Designing an antibody Fv against a sigma factor region 4 protein

A histidine on a helix, with several glutamates nearby, was the most distinctive residue of this binding site. It belonged to an RNA polymerase sigma factor 70 region 4 type 2 domain-containing protein from the Patescibacteria group.

The target sequence, possibly a single domain of that protein, was: MTNLDKAISILPEHYRKVLELRFDKKFTIHETAEYMNLEMVAVRNLQYRALKELNQVLAELHRANAISKKYS

The starting antibody Fv was: VH: EVHLQQSGPELVKPGASVKMSCKTSGYIPPGSYVHWMKQSHGKSLEWIGGIELKGGDATYNQKFKVRATLTVGRSSSTAYMDLRSLTSEDSAVYYCVRRGQPGVSGMDVWGAGTTVTVSS VL: DIVLTQSPGSLTVSLGQRATISCRASESLKDGRLELLHWYQQKPGQSPKLLIYRASNLAFGIPARFNGSGSGTDFALTINPVEADDVATYFCQQSYSDVRTFGGGTKLEIK

Backbone model:
């Protein structure tokens, strides 16, 4: 299980869903909005917050791995 | 069933401000927006902006951004539009609208409109 | 802004005839599988009512005599047969852009 897989699994479900649709399913913003029954601007905002949270979780996992190596 | 109830008509002088309301009844799905449309007499509609009922995030048509402010009430069931520095060109019917049903991309729920008359 | 040009500006038909209203967009409204163009009916003194969404889908409770067609930049609303209740102004509207725009409208009248 990669750090990316771990980080995604920690995200709130709606963050995971928007990232899945946009990047795994390759839906456009409009297609994602239609699927999720959201406005386009809401999809863009949700994606931004999801990516921001993903980056924060990835940074925490990287820091945790570095600490573990130091004391092992 | 979803309904939008708009505040009553406004008669104001040039330079004044108005604040109108739009109360939604019925189920409010997460991420629901209320949009505001302007229709001058005998003319088409212009989109002013939209606001998310739960979070209060607003987006604006740049044409209106300087003079319009969209807000939501504490209950998240009422949206407000404040229009400032009114001129006779702002005399219009103002509608609030939203998407009512999943999978329907158009605006299928419309308020009855708030008529604003700016006296010359 | 995306400009929507409707034609004709007004249209007079007899009951039972076909009415066709055109909407042309200044740029394509297609995104993936979606045609992001909608039609509304506005009767005198009333709010607009959604007729057709995404070019060709009937809104809930709209009779099958209303039909939407077209793609890209060219769209049409067809009413067949026209009934007395159809006296109204019809607008197209695009949601391709965040800045939503409407066509100028087409008034439908009965002879």
């Amino acid at each position: 299980m990669t750090n990316l897989d771990k980080a995604i699994s920690i995200l709130p479900e709606h963050y995971r869903k928007v990232l899945e649709l946009r990047f795994d399913k390759k839906f456009t913003i409009h297609e994602t909005a239609e699927y999720m029954n959201l406005e386009m601007v809401a999809v863009r905002n949700l994606q931004y917050r999801a990516l921001k949270e993903l980056n924060q979780v990835l940074a925490e996992l990287h820091r945790a791995n570095a600490i573990s190596k130091k004391y092992s | 069933e979803v309904h939008l109830q708009q505040s009553g008509p406004e008669l104001v002088k040039p330079g004044a401000s108005v604040k109108m309301s739009c109360k939604t009844s019925g189920y409010i799905p997460p991420g629901s927006y209320v949009h505001w449309m302007k229709q001058s007499h005998g003319k088409s509609l212009e989109w002013i902006g939209g606001i998310e009922l739960k979070g209060g995030d607003a987006t604006y048509n740049q044409k209106f951004k300087v003079r319009a402010t969209l807000t939501v009430g504490r209950s998240s069931s009422t949206a407000y539009m404040d229009l400032r520095s009114l001129t006779s060109e702002d005399s219009a019917v103002y509608y609030c609208v939203r998407r009512g049903q999943p999978g329907v991309s158009g605006m299928d729920v419309w308020g009855a409109g708030t008529t604003v008359t700016v006296s010359s | 802004d995306i400009v929507l040009t409707q034609s004709p500006g007004s249209l007079t038909v007899s009951l039972g005839q076909r009415a066709t209203i055109s909407c042309r967009a200044s740029e394509s409204l297609k995104d993936g599988r979606l045609e992001l163009l909608h039609w509304y009916q506005q009767k005198p003194g009333q709010s607009p009512k959604l007729l057709i969404y995404r070019a060709s889908n009937l809104a809930f409770g709209i009779p099958a005599r209303f039909n939407g067609s077209g793609s890209g930049t060219d769209f049409a609303l067809t009413i067949n047969p026209v009934e007395a209740d159809d006296v109204a102004t019809y607008f197209c509207q695009q949601s391709y852009s965040d800045v939503r725009t409407f066509g100028g409208g087409t008034k439908l009248e009965i002879k």

Every structure here, and every gain, loss or lack of effect, was estimated by computation rather than measured. The prefixes H: and L: mark the binder's heavy and light chains, and target residues have no prefix. Numbering runs sequentially along each chain and follows no antibody scheme.

In the starting model, L:D31, L:L34, L:L36 and L:Y96 surrounded the target histidine, H30. Binder arginines formed salt bridges with the glutamates: L:R33 with E31, H:R99 and L:R54 with E34, and L:R100 with E39.

The first candidate, L:Y96F in CDR-L3, left predicted binding essentially unchanged and was not kept. Like tyrosine, phenylalanine lay against H30 and hydrogen-bonded to it through the backbone. The tyrosine hydroxyl therefore seemed to contribute little.

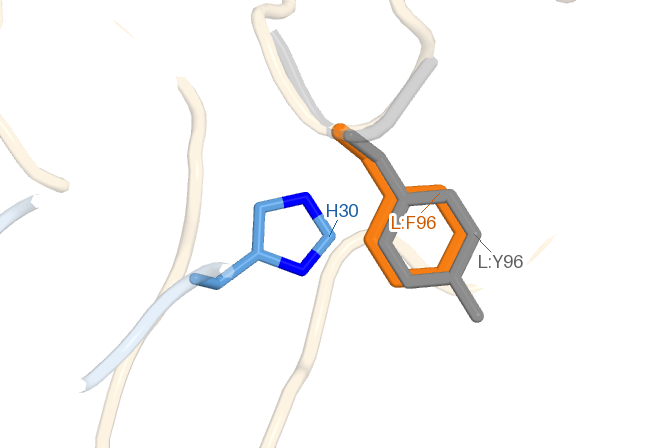
L:Y96F beside target H30, with the old side chain in gray, the new one in orange and the target in blue. Dashes in these pictures mark polar contacts in a single prediction; a bond that most other predictions lack is treated as absent in the text.

L:L34V in CDR-L1 reduced predicted binding and was dropped. Leucine had rested against H30 and E31, whereas the valine variant could not be placed reliably. The shorter, beta-branched side chain may have been unable to cover the same surface.

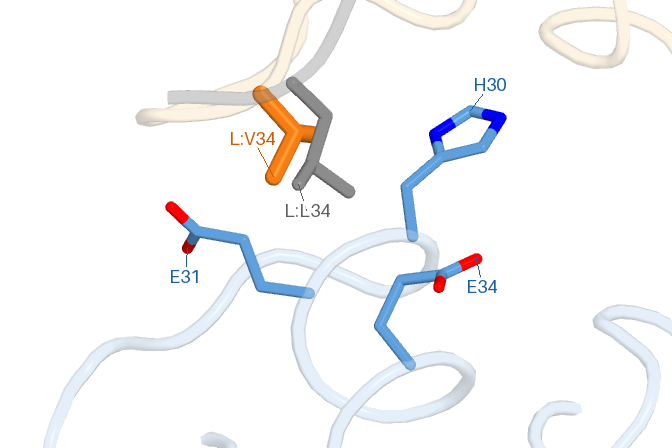
L:L34V with target H30, E31 and E34.

With L:Y96H, predicted binding was about the same, so the starting design stayed. Histidine preserved the backbone hydrogen bond to H30 but lost the packing against it. This suggested that the backbone mattered more here than the particular ring attached to it.

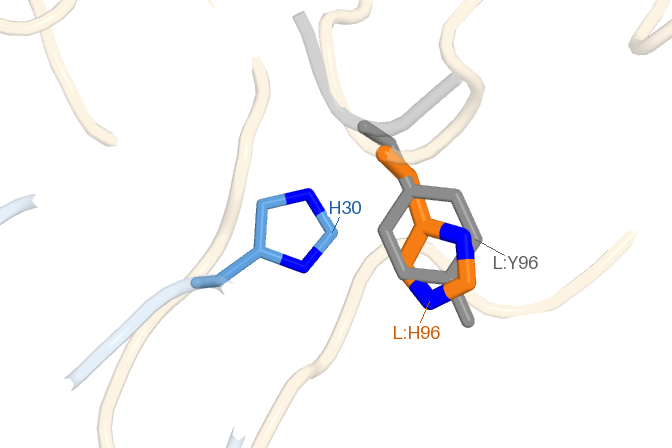
L:Y96H with target H30.

L:D31F in CDR-L1 was strongly disfavored by the calculation and was discarded. Aspartate had sat against T28 and H30 and hydrogen-bonded to both, while phenylalanine gave no dependable binding geometry. Its side chain cannot make those bonds, and it was probably too bulky as well.

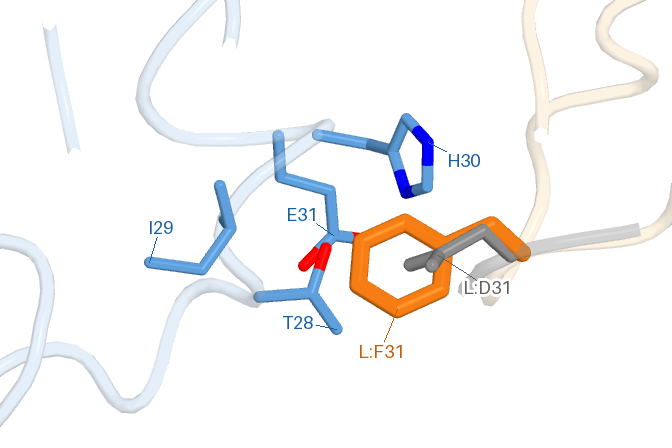
L:D31F laid onto the earlier design's pose, with target T28, I29, H30 and E31.

At the same position, L:D31T improved predicted binding and became the best design so far. Threonine kept the hydrogen bonds to T28 and H30 and still leaned on H30. Its packing against T28 disappeared, as did that of L:L34 against H30, so added contact could not explain the gain. A neutral hydroxyl may have suited this spot better than a carboxylate, which is costly to strip of water and would lie near the target's acidic E31.

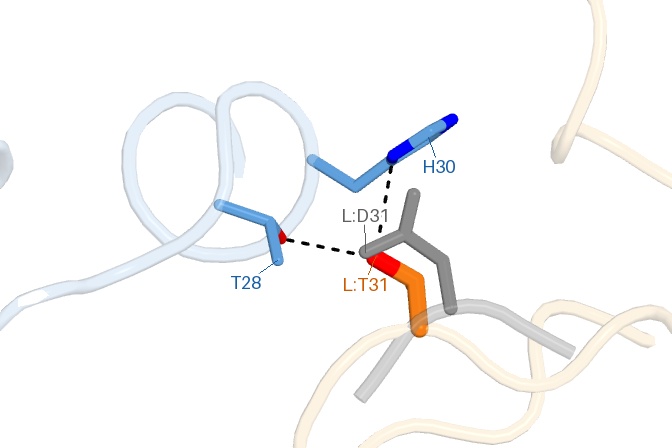
L:D31T with target T28 and H30.

Predicted binding fell with H:H35W in CDR-H1, and the histidine was retained. Tryptophan made a hydrogen bond to E39 as histidine had, and added packing against that residue. The contacts did not explain the loss, although the larger ring may have been hard to accommodate.

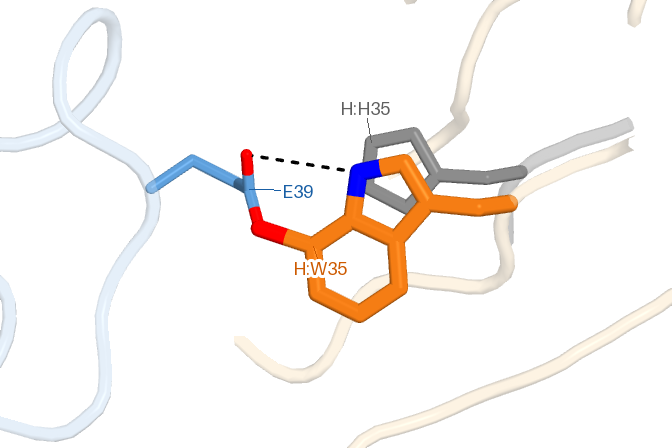
H:H35W with target E39.

A candidate combining H:S105T, L:T31A, L:Y96I and L:S97I was disfavored by the calculation and set aside. Beforehand, H:S105 had hydrogen-bonded to E34, L:T31 to T28 and H30, and the L:Y96 backbone to H30, while L:S97 only grazed M40. The new arrangement was too uncertain to read. Alanine necessarily removed the hydroxyl at L:31, but no single mutation could be blamed.

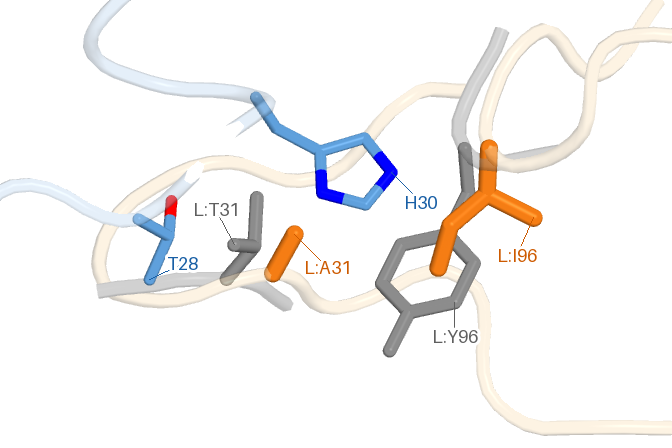
L:T31A and L:Y96I with target T28 and H30.

L:L36M in CDR-L1 was favored by the calculation and joined L:D31T in the best design so far. Leucine had touched H30, whereas methionine lay against E34. Its longer, more flexible side chain may have fitted well along the nonpolar part of that glutamate.

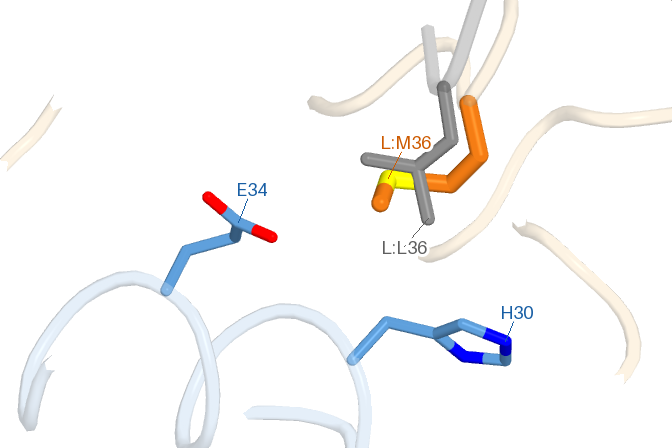
L:L36M with target H30 and E34.

Changing that residue again, L:M36H greatly reduced predicted binding, so methionine stayed. Histidine contacted H30 instead of E34, and several neighbors shifted. H:R99 lost its salt bridge to E34, L:T31 its hydrogen bond to T28, and L:R33 its backbone hydrogen bond to E31. In exchange, H:R99 bonded to the L38 backbone and L:T31 packed against T28. A rigid polar ring apparently disturbed a region that accepted leucine or methionine.

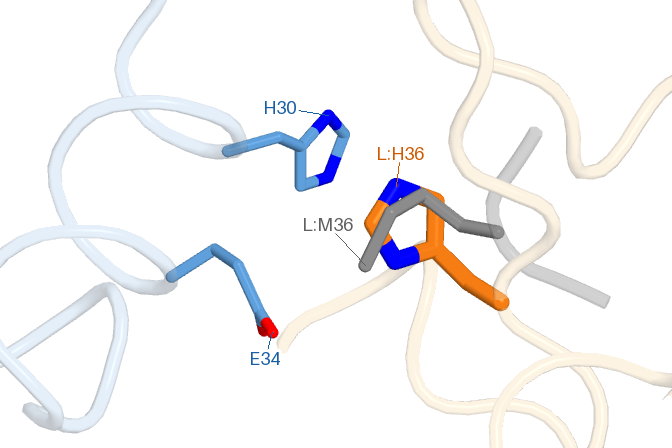
L:M36H with target H30 and E34.

The calculation strongly disfavored L:L34R, which was not carried forward. Leucine had by now been lying against E31 and E34. Arginine kept the E31 contact and formed a salt bridge with E34, but H:R99 lost its own bridge to that glutamate. The added charge may simply have competed for a partner that was already served, at the cost of a useful nonpolar side chain.

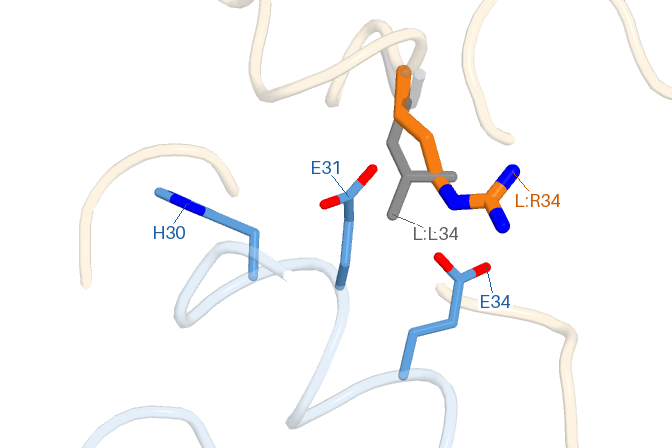
L:L34R with target H30, E31 and E34.

L:G32R, also in CDR-L1, lowered predicted binding sharply and was rejected. Glycine had only brushed T28 and E31, while arginine packed against F27 and E31 and made a salt bridge with E31. Those contacts gave no reason for the loss. One possibility was that the loop needed glycine's backbone freedom to position its neighbors.

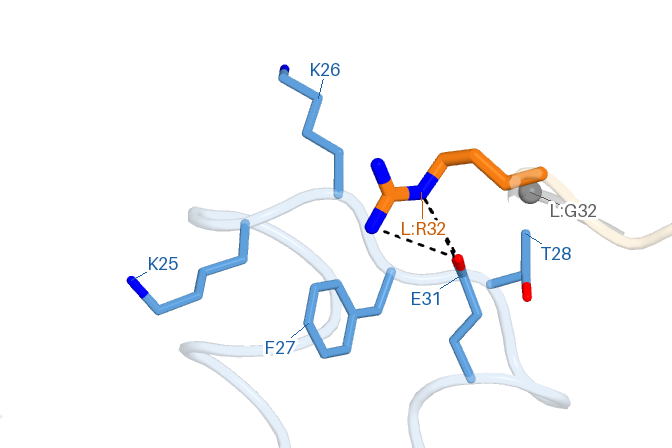
L:G32R with target K25, K26, F27, T28 and E31.

L:T31S made no appreciable difference to predicted binding, and threonine remained. Serine reproduced the hydrogen bonds to T28 and H30 and the packing against H30, while L:L34 regained contact with H30. The hydroxyl appeared to be the useful part of threonine, with the methyl group dispensable.

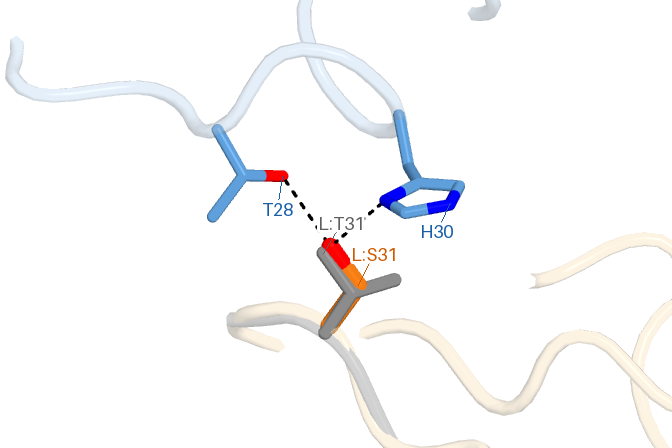
L:T31S with target T28 and H30.

In CDR-H3, H:P102G was roughly neutral in the calculation and was not adopted. Proline and glycine both made only marginal contact with N37. Loosening the backbone here did not by itself create a new interaction.

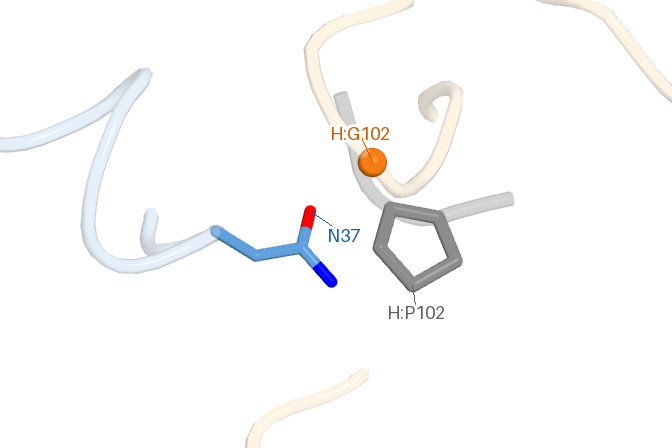
H:P102G with target N37.

The reversion L:T31D greatly reduced predicted binding, leaving threonine in place. Aspartate kept the hydrogen bonds to T28 and H30 and added packing against T28. Elsewhere, H:R99 gained a hydrogen bond to the L38 backbone and L:L34 touched H30. Since contacts were gained rather than lost, the negative charge again seemed the likeliest cause.

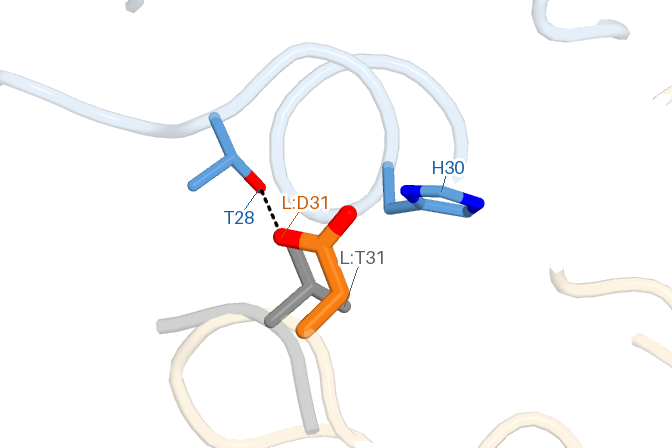
L:T31D with target T28 and H30.

Together, H:R99P, H:P102G, L:T31S and L:M36L improved predicted binding, and this candidate became the best design so far. H:R99 had made a salt bridge with E34 and a hydrogen bond to N37, whereas proline merely skimmed E39. Other parts of CDR-H3 engaged instead. The H:G102 backbone hydrogen-bonded to N37, and H:Q101 bonded to the E34 backbone while packing against E34 and N37. H:S105 lost its hydrogen bond to E34.

On the light chain, L:S31 kept threonine's contacts, the restored L:L36 lay against H30 rather than E34, and L:L34 lost contact with E34. Because H:P102G and L:T31S had each been neutral alone, a cooperative reshaping of CDR-H3 was a plausible explanation. H:R99P was never tested separately, however, so the gain belonged to the combination.

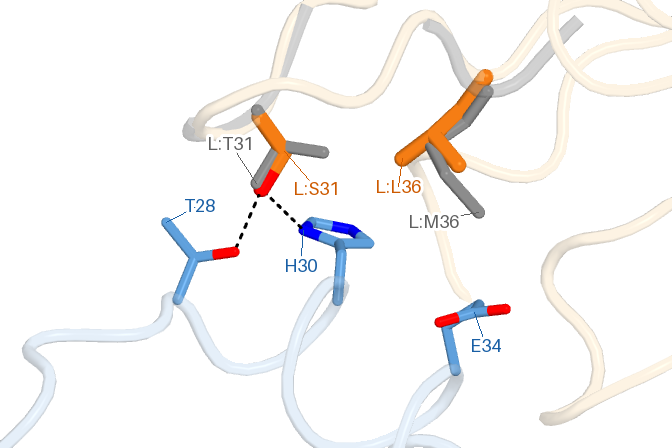
L:T31S and L:M36L with target T28, H30 and E34.

On that background, L:S31D was heavily disfavored by the calculation, and serine was kept. Aspartate again held the hydrogen bonds to T28 and H30 and added packing against T28. The contacts alone did not account for the drop, but it matched the inferred preference for a neutral hydroxyl here.

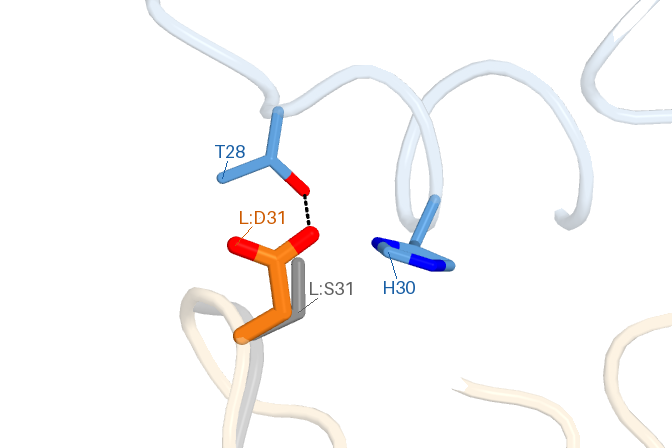
L:S31D with target T28 and H30.

The best design overall carried H:R99P, H:P102G and L:D31S relative to the start, with L:36 back at leucine. Its predicted binding was greatly improved over the starting design, and its interface was modelled with confidence.

Its sequence was: VH: EVHLQQSGPELVKPGASVKMSCKTSGYIPPGSYVHWMKQSHGKSLEWIGGIELKGGDATYNQKFKVRATLTVGRSSSTAYMDLRSLTSEDSAVYYCVRPGQGGVSGMDVWGAGTTVTVSS VL: DIVLTQSPGSLTVSLGQRATISCRASESLKSGRLELLHWYQQKPGQSPKLLIYRASNLAFGIPARFNGSGSGTDFALTINPVEADDVATYFCQQSYSDVRTFGGGTKLEIK

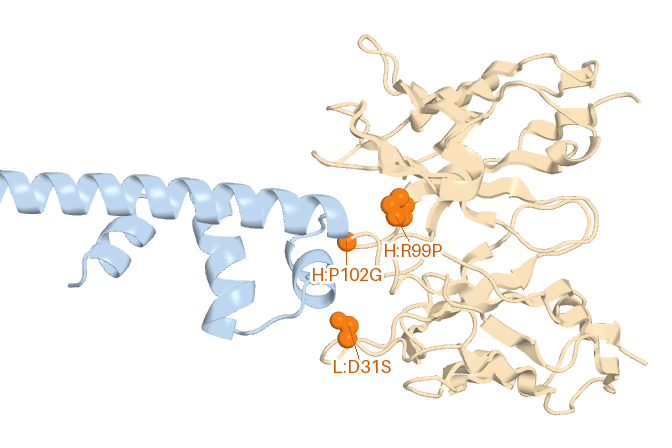
The whole final complex, with the target in pale blue, the binder in pale orange and the side chains that differ from the start as orange spheres.

For this target, the predictions most clearly favored a small, neutral hydroxyl side chain at L:31, either serine or threonine, hydrogen-bonding to T28 and H30. Around it they favored glycine at L:32, leucine at L:34, and leucine or methionine at L:36. At L:96, tyrosine, phenylalanine and histidine all supported the backbone bond to H30. In CDR-H3, the favored combination had proline at H:99 and glycine at H:102, with H:Q101 against E34 and N37 and H:V104 against E34 and M40.

The rest of the modelled interface relied on H:Y33 and H:H35 at E39, H:T59 at V41, and the L:R33 backbone at E31. Salt bridges joined L:R54 to E34, L:R100 to E39 and L:D98 to R44, though these were never varied. The predictions argued against aspartate or phenylalanine at L:31, valine at L:34, histidine at L:36 and tryptophan at H:35. They also disfavored extra arginines at L:32 or L:34, even though each formed a new salt bridge with this acidic surface.